The target was endoribonuclease YbeY from an unclassified member of the Armatimonadota.

Target sequence, possibly a single domain of the protein: MSSLHTVENATTVHVDLASLEDVLARVCGLVQVTQSVHILLSDDEAIQELNQRFRGIDSTTDVLTFPSGQREPFPLGDIAISVPYAERQAQARGVSAHNELIALIVHGVLHLVGYDDEEEDDKTAMQKRMNEIGELIGTPIDAFWTSVLHQDEE

Starting minibinder sequence: MRVTVRIEDKDGEVFSLTEEPDPPSAASTVFDLMFQLFKEMDAPSEDGDPGDPKSPQIIYEPDEN

Predicted starting complex, target first:
Amino acid sequence: MSSLHTVENATTVHVDLASLEDVLARVCGLVQVTQSVHILLSDDEAIQELNQRFRGIDSTTDVLTFPSGQREPFPLGDIAISVPYAERQAQARGVSAHNELIALIVHGVLHLVGYDDEEEDDKTAMQKRMNEIGELIGTPIDAFWTSVLHQDEE
Amino acid sequence: MRVTVRIEDKDGEVFSLTEEPDPPSAASTVFDLMFQLFKEMDAPSEDGDPGDPKSPQIIYEPDEN
């Protein structure tokens, strides 16, 4: 029951934290992360301010990652995820909010370990890895899943 | 464990805060420090607005022994 990795909910929305922490631990194991990863579930306003301040984008977003750049025994990094944003995206994709949060956790961990999704080849590799992880943890993730920053308007 | 969040604005001015979280390694502590620093960066100054920062630096250190 040791919780090397953590998920904290800073919103008023009910979320099954124990399940998400279990997923985080399993994902970290699959990608051989030995340093702790810590996630804050936030609202749109908090993540929008982070996005504006650090990326110069004055809008809400789904997930932001903050690596520490340090080695053991220190944390690998921190991840912020917007629950309301995930709820809207889950509805648009036709999946549960819980499963969308899982996809965002996988995406954030992959970013912390060095995956990138800005260039097309990198984006394809990240999508493939996310899909593989989804199969291994029993929560299917669409093979073409993308973060909001790389989604085209439908 | 002690955590410092350090933010350097576009003019090279450095803002930092340090906490000993309880429990250690809490994401809420890191993000709360970021938001506190934003308030300090936005405080009125003679040089006007400092502008948006670069990526933050998050530095963990062992507790004092």

All complexes described here were modeled, and the binding outcomes drawn from them are predictions, not measurements.

## Variant 1

Modeling suggested that, upon changing Pro24 to Ser, the binder gained affinity for the target. The proline, in a loop just ahead of the binder's helix, had made no steady contact with the target, and the serine only grazed the target's Glu8. So light a contact hardly explained the gain, though a more flexible loop may have helped the helix settle. This variant became the current lead.

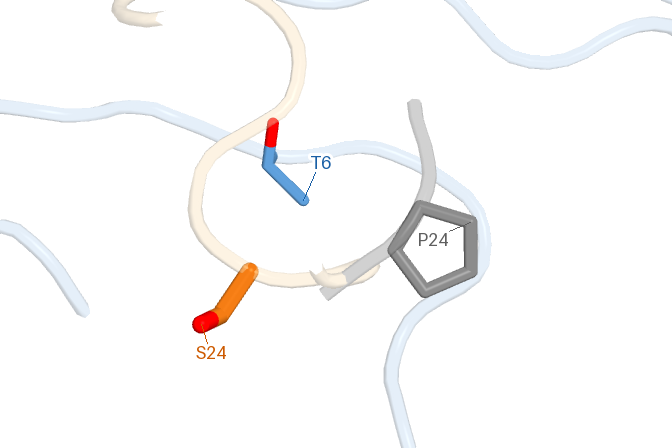
Pro24 to Ser near the target's Thr6, with the old binder laid onto the new pose, the old side chain in gray, the new one in orange and target residues in blue. The close-ups each come from a single predicted structure, whose polar contacts are dashed; the text counts only contacts that most of the models share.

## Variant 2

Following the binder loop edits Ser25 to Lys and Pro53 to Val, predicted binding was enhanced. Lys25 only brushed the target's Glu8, as the serine had. Val53 kept the proline's contacts with the target's Arg53 and Phe54 and added a backbone-to-backbone hydrogen bond with that arginine. Valine has the backbone NH that proline lacks, which offered a plausible explanation, although neither edit was tested alone. Both were carried forward.

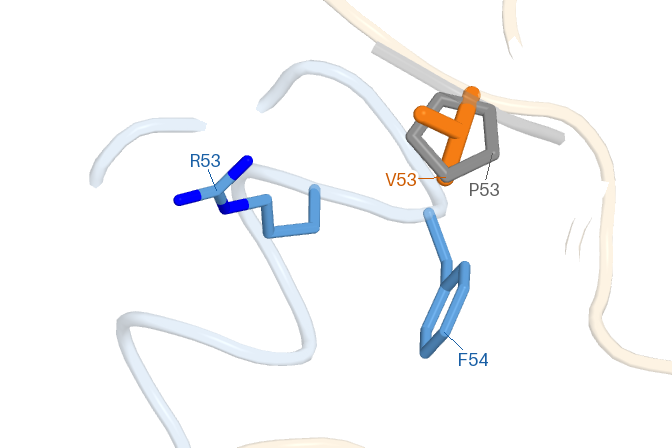
Pro53 to Val, with the target's Arg53 and Phe54.

## Variant 3

For the Ala26 to Asn variant, the computed result was parity with the current lead. At the start of the binder's helix, both residues rested against the target's His38. Asparagine gained a hydrogen bond to the target's Asp78 but lost the alanine's backbone hydrogen bond to the target's Glu8, so the changes may have canceled. The edit was not kept.

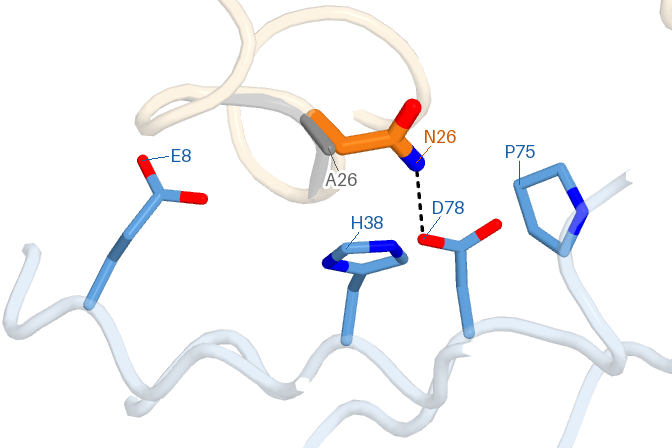
Ala26 to Asn, with the target's Glu8, His38, Pro75 and Asp78.

## Variant 4

Modeling suggested that, upon changing Ala27 to Tyr, the binder lost much of its affinity. This helix alanine had nestled against the target strand bearing His38, Ile39 and Leu40, with its backbone hydrogen-bonded to the target's Glu8. Tyrosine reached only the target's Thr6 and His38, and the binder's Ala26 came away from His38. The ring was probably too large for a spot where the helix lay so close to the strand. The edit was dropped.

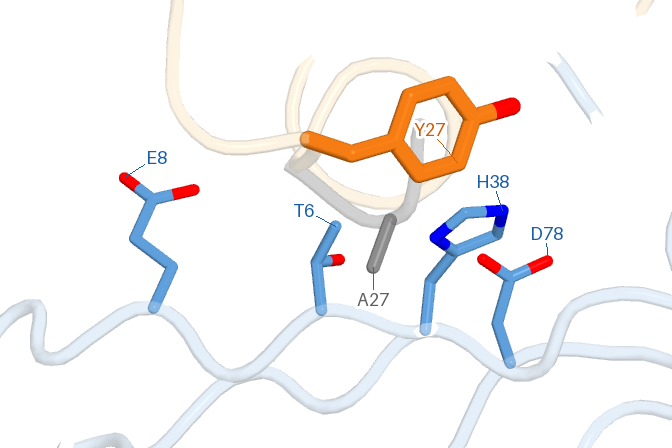
Ala27 to Tyr, with the old binder laid onto the new pose and the target's Thr6, Glu8, His38 and Asp78.

## Variant 5

Following Phe31 to Ile in the binder's helix and Pro50 to Lys in a loop, predicted binding was essentially unaltered. Phe31 had spanned the target's Leu40, Leu50, Phe66, Asp78, Ile79 and Ala80, whereas isoleucine touched only Leu40. Lys50 lay more fully against the target's Arg53 than proline had, despite their like charges, and the binder's Met34 picked up the target's Leu50. These gains may have offset the lost ring, but the effects could not be separated. The current lead stayed.

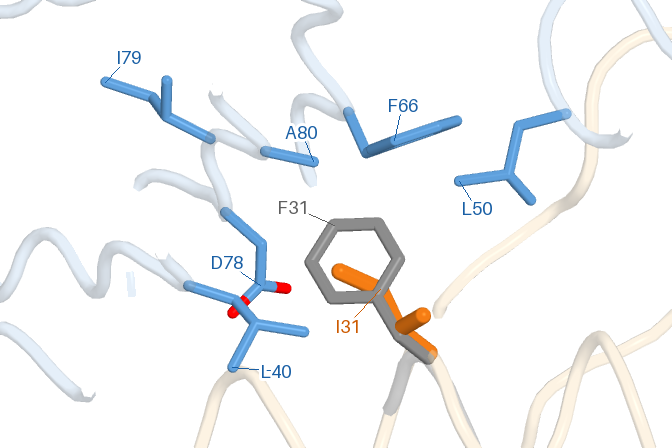
Phe31 to Ile, with the target's Leu40, Leu50, Phe66, Asp78, Ile79 and Ala80.

## Variant 6

The Pro62 to Glu variant came out level with the current lead in predicted binding. In the binder's final loop, glutamate kept the proline's contact with the target's Phe74 and also reached the neighboring Pro73. It found no charged partner, which may be why the wider contact brought no benefit. The edit was not adopted.

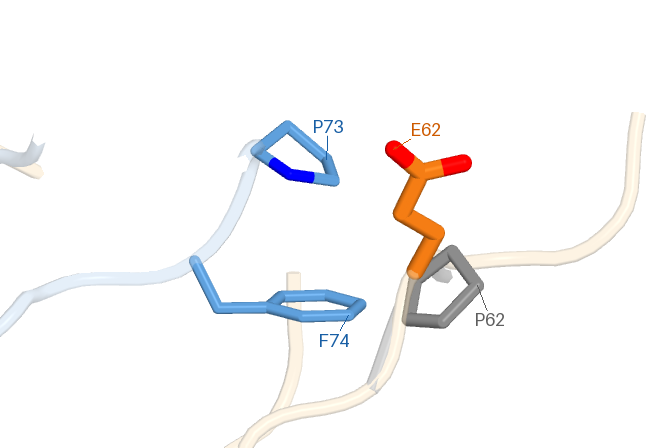
Pro62 to Glu, with the target's Pro73 and Phe74.

## Variant 7

Modeling suggested that, with Pro50 to Lys and Pro56 to Phe, the binder gained affinity. Phe56, on the binder's third strand, met the target's Phe54 and Phe66 as proline had, but offered them a larger, aromatic surface. Lys50 settled along the target's Arg53, and the binder's Gly51 formed a backbone hydrogen bond to that arginine, while the binder's Ile7 drew back from the target's Phe54. Better ring packing, a loop freed of its proline, or both could have been responsible. Both edits entered the current lead.

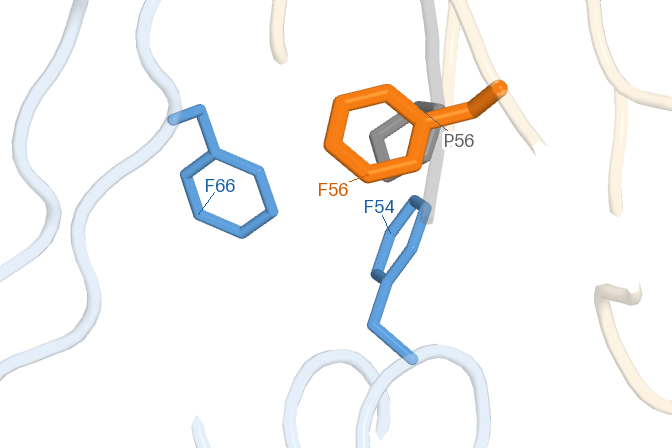
Pro56 to Phe, with the target's Phe54 and Phe66.

## Variant 8

Following Arg6 to Ile and Pro23 to Glu, modeled binding was about the same. Position 6, on the binder's first strand, made no steady target contact with either residue. In the loop, Pro23 had skimmed the target's Thr6, and glutamate added only faint contacts with the target's Ser36 and His38. The binder's Met1 left the target's Phe74 without evident cost. Both edited sites seemed peripheral, and neither edit was kept.

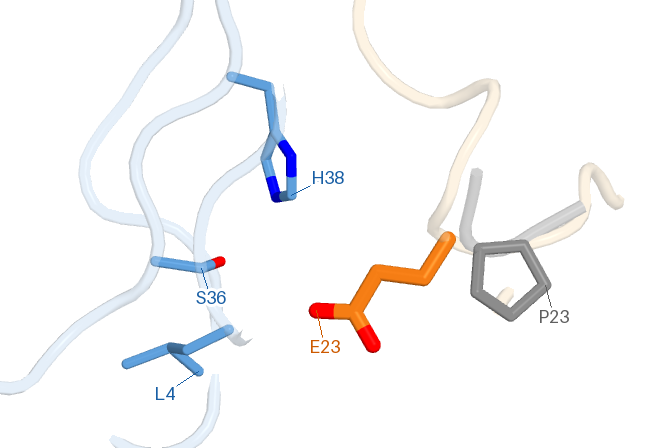
Pro23 to Glu, with the target's Leu4, Ser36 and His38.

## Variant 9

For the variant with Ile7 to Glu and Ala26 to Arg, the prediction was a large loss relative to the current lead. Glu7, on the binder's first strand, traded a faint contact with the target's Phe54 for a salt bridge to the target's Arg53. Arg26 stayed against the target's His38 and made a backbone hydrogen bond to the target's Glu8. However, the binder's Lys50 and Gly51 lost their hold on Arg53, and its Met34 left Phe54. A charge beside this hydrophobic patch may have disturbed it, though the blame could not be assigned to one edit. Both were discarded.

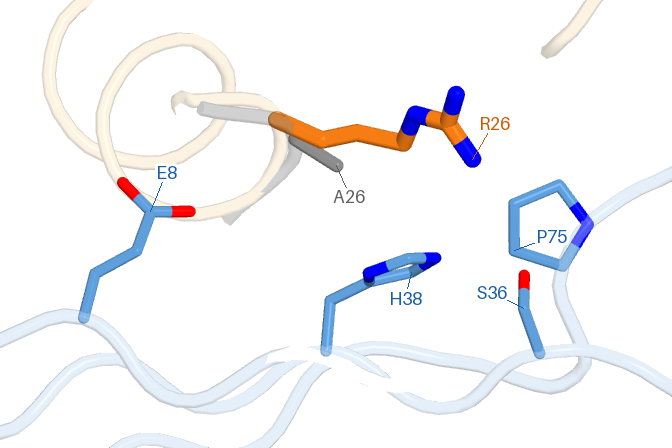
Ala26 to Arg, with the target's Glu8, Ser36, His38 and Pro75.

## Variant 10

Modeling suggested that, upon changing Phe35 to Leu and Pro62 to Thr, the binder lost affinity. From the binder's helix, Phe35 had covered Ala46, Glu49 and Leu50 on a target helix, whereas leucine only just reached Glu49. Thr62 preserved the loop's contact with the target's Phe74. Since position 62 had already tolerated glutamate, the missing ring was the likelier cause. The pair was not kept.

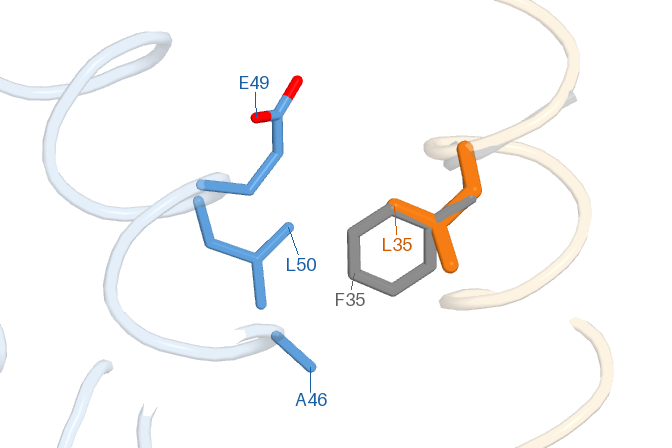
Phe35 to Leu, with the target's Ala46, Glu49 and Leu50.

## Variant 11

Following the helix edits Ala26 to Glu and Phe31 to Met, predicted binding was reduced. Glu26 remained against the target's His38. Met31 kept the target's Leu40 and Leu50 but no longer reached Phe66, Asp78, Ile79 or Ala80. The binder's Lys50 gained a salt bridge with the target's Glu49, while its Val53 lost the backbone bond to the target's Arg53. Poorer packing at position 31 was a plausible cause, but this pair alone could not establish it. Neither edit was carried forward.

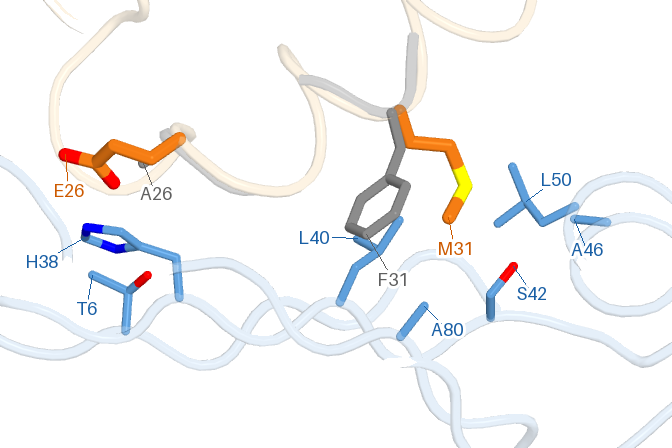
Phe31 to Met and Ala26 to Glu, with target residues including His38, Leu40, Leu50 and Ala80.

## Variant 12

The Phe38 to Gln variant was predicted to fall far below the current lead. This binder helix residue had lain across the target's Glu49, Leu50, Arg53 and Phe54. Glutamine still touched the latter pair and hydrogen-bonded to Arg53, but gave up Glu49 and Leu50. The binder's Gly51 and Val53 also lost their backbone bonds to the arginine, and new contacts from its Ile7, Met34 and Met41 did not compensate. The ring apparently both covered hydrophobic surface and helped position the arginine for the binder's loop. The edit was dropped.

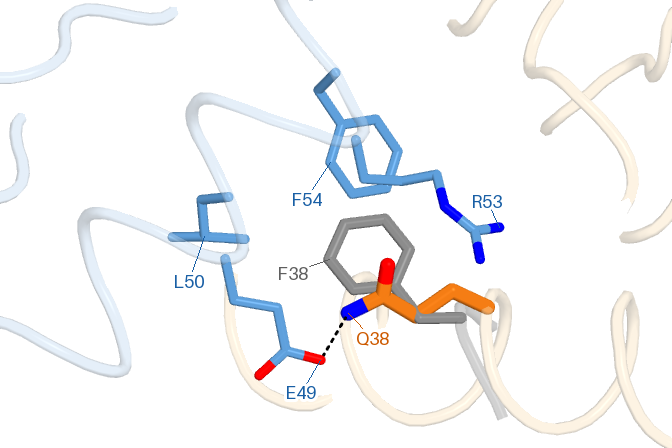
Phe38 to Gln, with the target's Glu49, Leu50, Arg53 and Phe54.

## Variant 13

Modeling suggested that, with Phe31 to Tyr and Tyr60 to Arg, the binder lost a great deal of affinity. Tyr31 left the phenylalanine's pocket for the target's Ala10 and Ala46 and hydrogen-bonded to the target's Asp43, perhaps because the pocket could not accommodate a hydroxyl.

On the binder's third strand, Tyr60 had rested against the target's Ser68, Gln70, Phe74 and Pro75, with hydrogen bonds to Gln70 and Asp78. Arginine instead lay against the target's His38 and formed salt bridges with Glu8 and Asp78. The binder's Ala26 and Ala27 both lost His38, consistent with a shifted pose that either edit could have caused. Neither was kept.

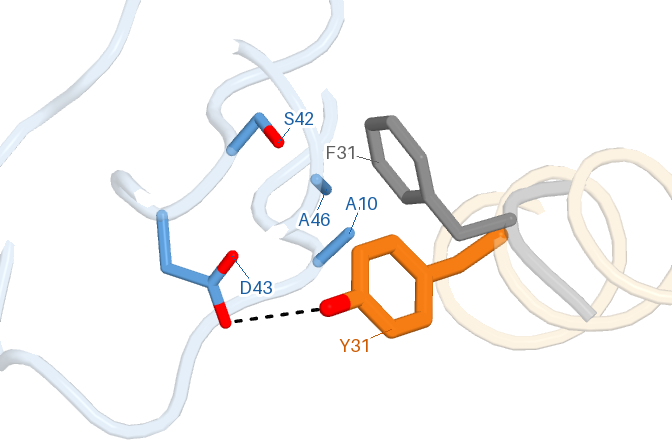
Phe31 to Tyr, with the old binder laid onto the new pose and the target's Ala10, Ser42, Asp43 and Ala46.

## Variant 14

Following Ala27 to Tyr and Phe56 to Tyr, computed binding was reduced. Tyr56 kept the contacts with the target's Phe54 and Phe66, but Tyr27 touched only the target's Glu8, abandoning His38, Ile39 and Leu40. The side-chain hydrogen bond of the binder's Ser28 moved from Glu8 to the target's Asp78, and the binder's Tyr60 lost its own bond to Asp78. Because Ala27 to Tyr had been harmful alone, crowding there was the likelier explanation. The current lead was unchanged.

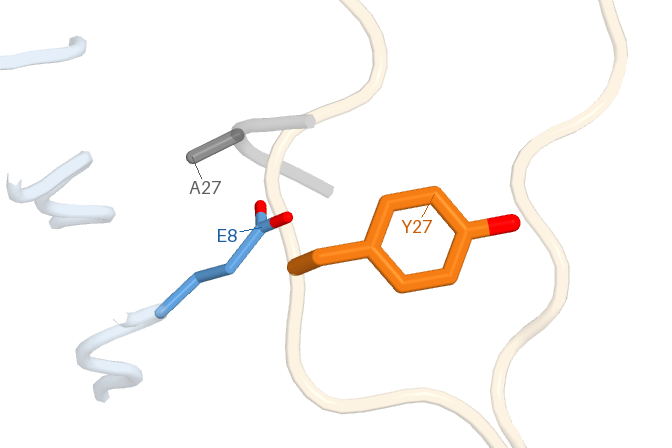
Ala27 to Tyr, with the old binder laid onto the new pose and the target's Glu8.

## Variant 15

For the variant with Ala27 to Pro and Phe56 to Met, the predicted result was a loss relative to the current lead. Pro27 kept the target's His38, Ile39 and Leu40 and also touched Thr6 and Glu8, but, having no backbone NH, it lost the hydrogen bond to Glu8. Met56 still met the target's Phe54 and Phe66, now without a ring. The binder's Ala26 also slipped off His38, and its Tyr60 lost packing against the target's Gln70. Either edit could have contributed, and both were set aside.

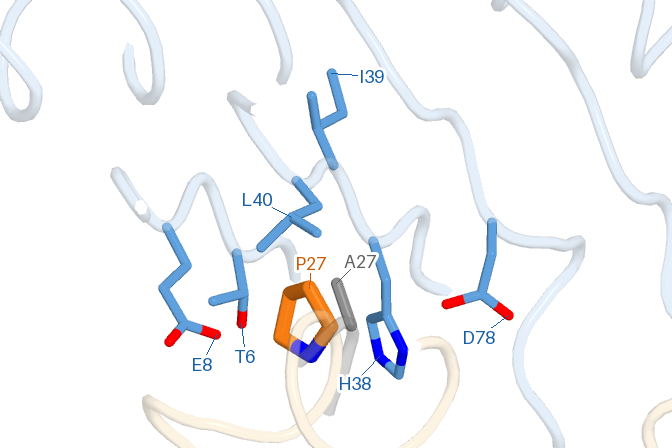
Ala27 to Pro, with the target's Thr6, Glu8, His38, Ile39, Leu40 and Asp78.

## Variant 16

Modeling suggested that, upon changing Phe35 to Tyr, the binder retained its affinity. Tyrosine preserved the ring's contacts with the target's Ala46, Glu49 and Leu50 and added a hydrogen bond to the Ala46 backbone. That bond may merely have replaced one with water. Taken with the leucine variant, this suggested that the ring was what mattered here. The current lead kept Phe35.

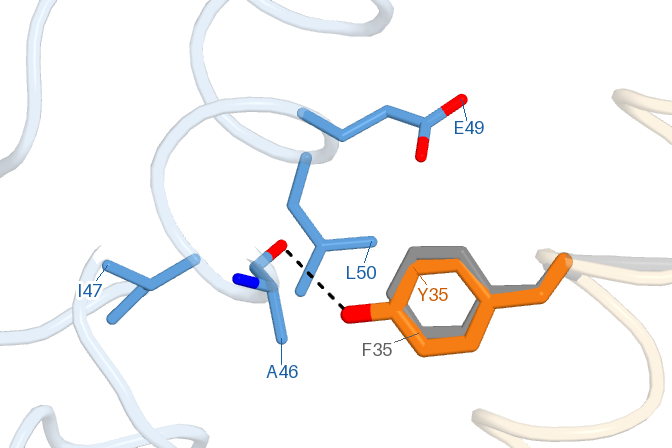
Phe35 to Tyr, with the target's Ala46, Ile47, Glu49 and Leu50.

## Variant 17

Following Pro23 to Glu on its own, predicted binding was effectively unaltered. Both residues made only glancing contact with the target's Thr6. As in variant 8, this binder loop position seemed too far out on the rim for a charge to matter. The edit was not adopted.

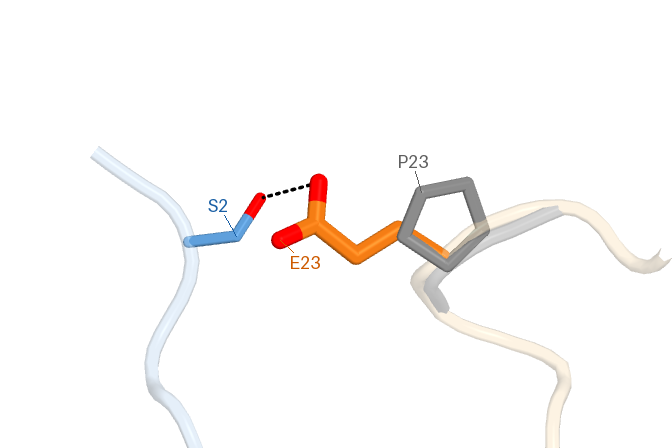
Pro23 to Glu, with the target's Ser2.

## Variant 18

The variant with only Phe31 to Met was predicted to bind more weakly than the current lead. Methionine again held the target's Leu40 and Leu50 and missed Phe66, Asp78, Ile79 and Ala80. This edit was therefore enough to account for the loss in variant 11. A flexible chain probably filled the pocket less well than a flat ring, although isoleucine had lost similar contacts without a net penalty when paired with Pro50 to Lys. Phe31 was retained.

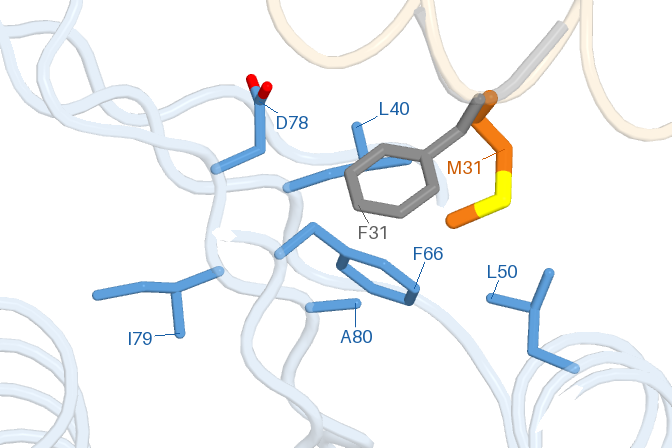
Phe31 to Met, with the target's Leu40, Leu50, Phe66, Asp78, Ile79 and Ala80.

## Variant 19

Modeling suggested that, with Met41 to Gln and Val53 to Gln, the binder lost affinity. In the binder's helix, Gln41 turned a faint contact with the target's Arg53 into a hydrogen bond. In the loop, Gln53 kept the target's Phe54 but lost both packing and the backbone bond with the arginine. The binder's Gly51 lost its bond too, and its Lys50 sat close to the arginine's like charge. The loop's loosened grip probably outweighed the new bond, though neither edit was isolated. Both were dropped.

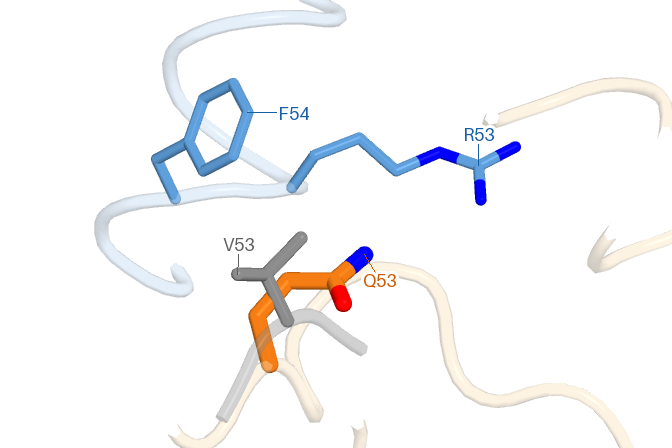
Val53 to Gln, with the target's Arg53 and Phe54.

## The final design

The best design overall was variant 7, which carried Pro24 to Ser, Ser25 to Lys, Pro50 to Lys, Pro53 to Val and Pro56 to Phe. It was predicted to bind far better than the starting design, and its interface was modeled with confidence.

Final sequence: MRVTVRIEDKDGEVFSLTEEPDPSKAASTVFDLMFQLFKEMDAPSEDGDKGDVKSFQIIYEPDEN

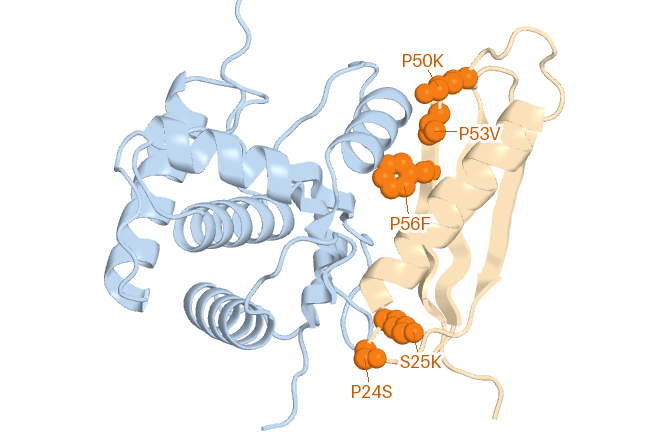
The whole final complex, with the target in pale blue, the binder in pale orange and the side chains that differ from the start as orange spheres.

## What the predictions favored

The predictions favored a row of aromatic side chains along the binder's helix: Phe31 in the pocket lined by the target's Leu40, Leu50 and Phe66, Phe or Tyr at position 35 over the target's Ala46 and Leu50, and Phe38 against the target's Leu50, Arg53 and Phe54. Where the helix met the target's His38 to Leu40 strand, they favored a small Ala27 with a backbone NH free to bond to the target's Glu8, which the binder's Ser28 also held.

Around the target's Arg53, the preferred arrangement was a binder loop with Lys50 and Val53 in place of prolines and backbone hydrogen bonds from Gly51 and Val53, alongside a salt bridge from the binder's Asp42. On the binder's third strand, the best design set Phe56 against the target's Phe54 and Phe66, and Tyr60 against the target loop bearing Gln70, Phe74 and Pro75, although neither position was varied alone. Binder positions 6, 23 and 62 appeared tolerant.

The predictions argued against bulk at binder position 27, methionine at 31 and giving up the ring at 35 or 38. They also disfavored trading hydrophobic packing for polar contacts, since new salt bridges and side-chain hydrogen bonds repeatedly failed to make up for lost packing or a loosened hold on the target's Arg53.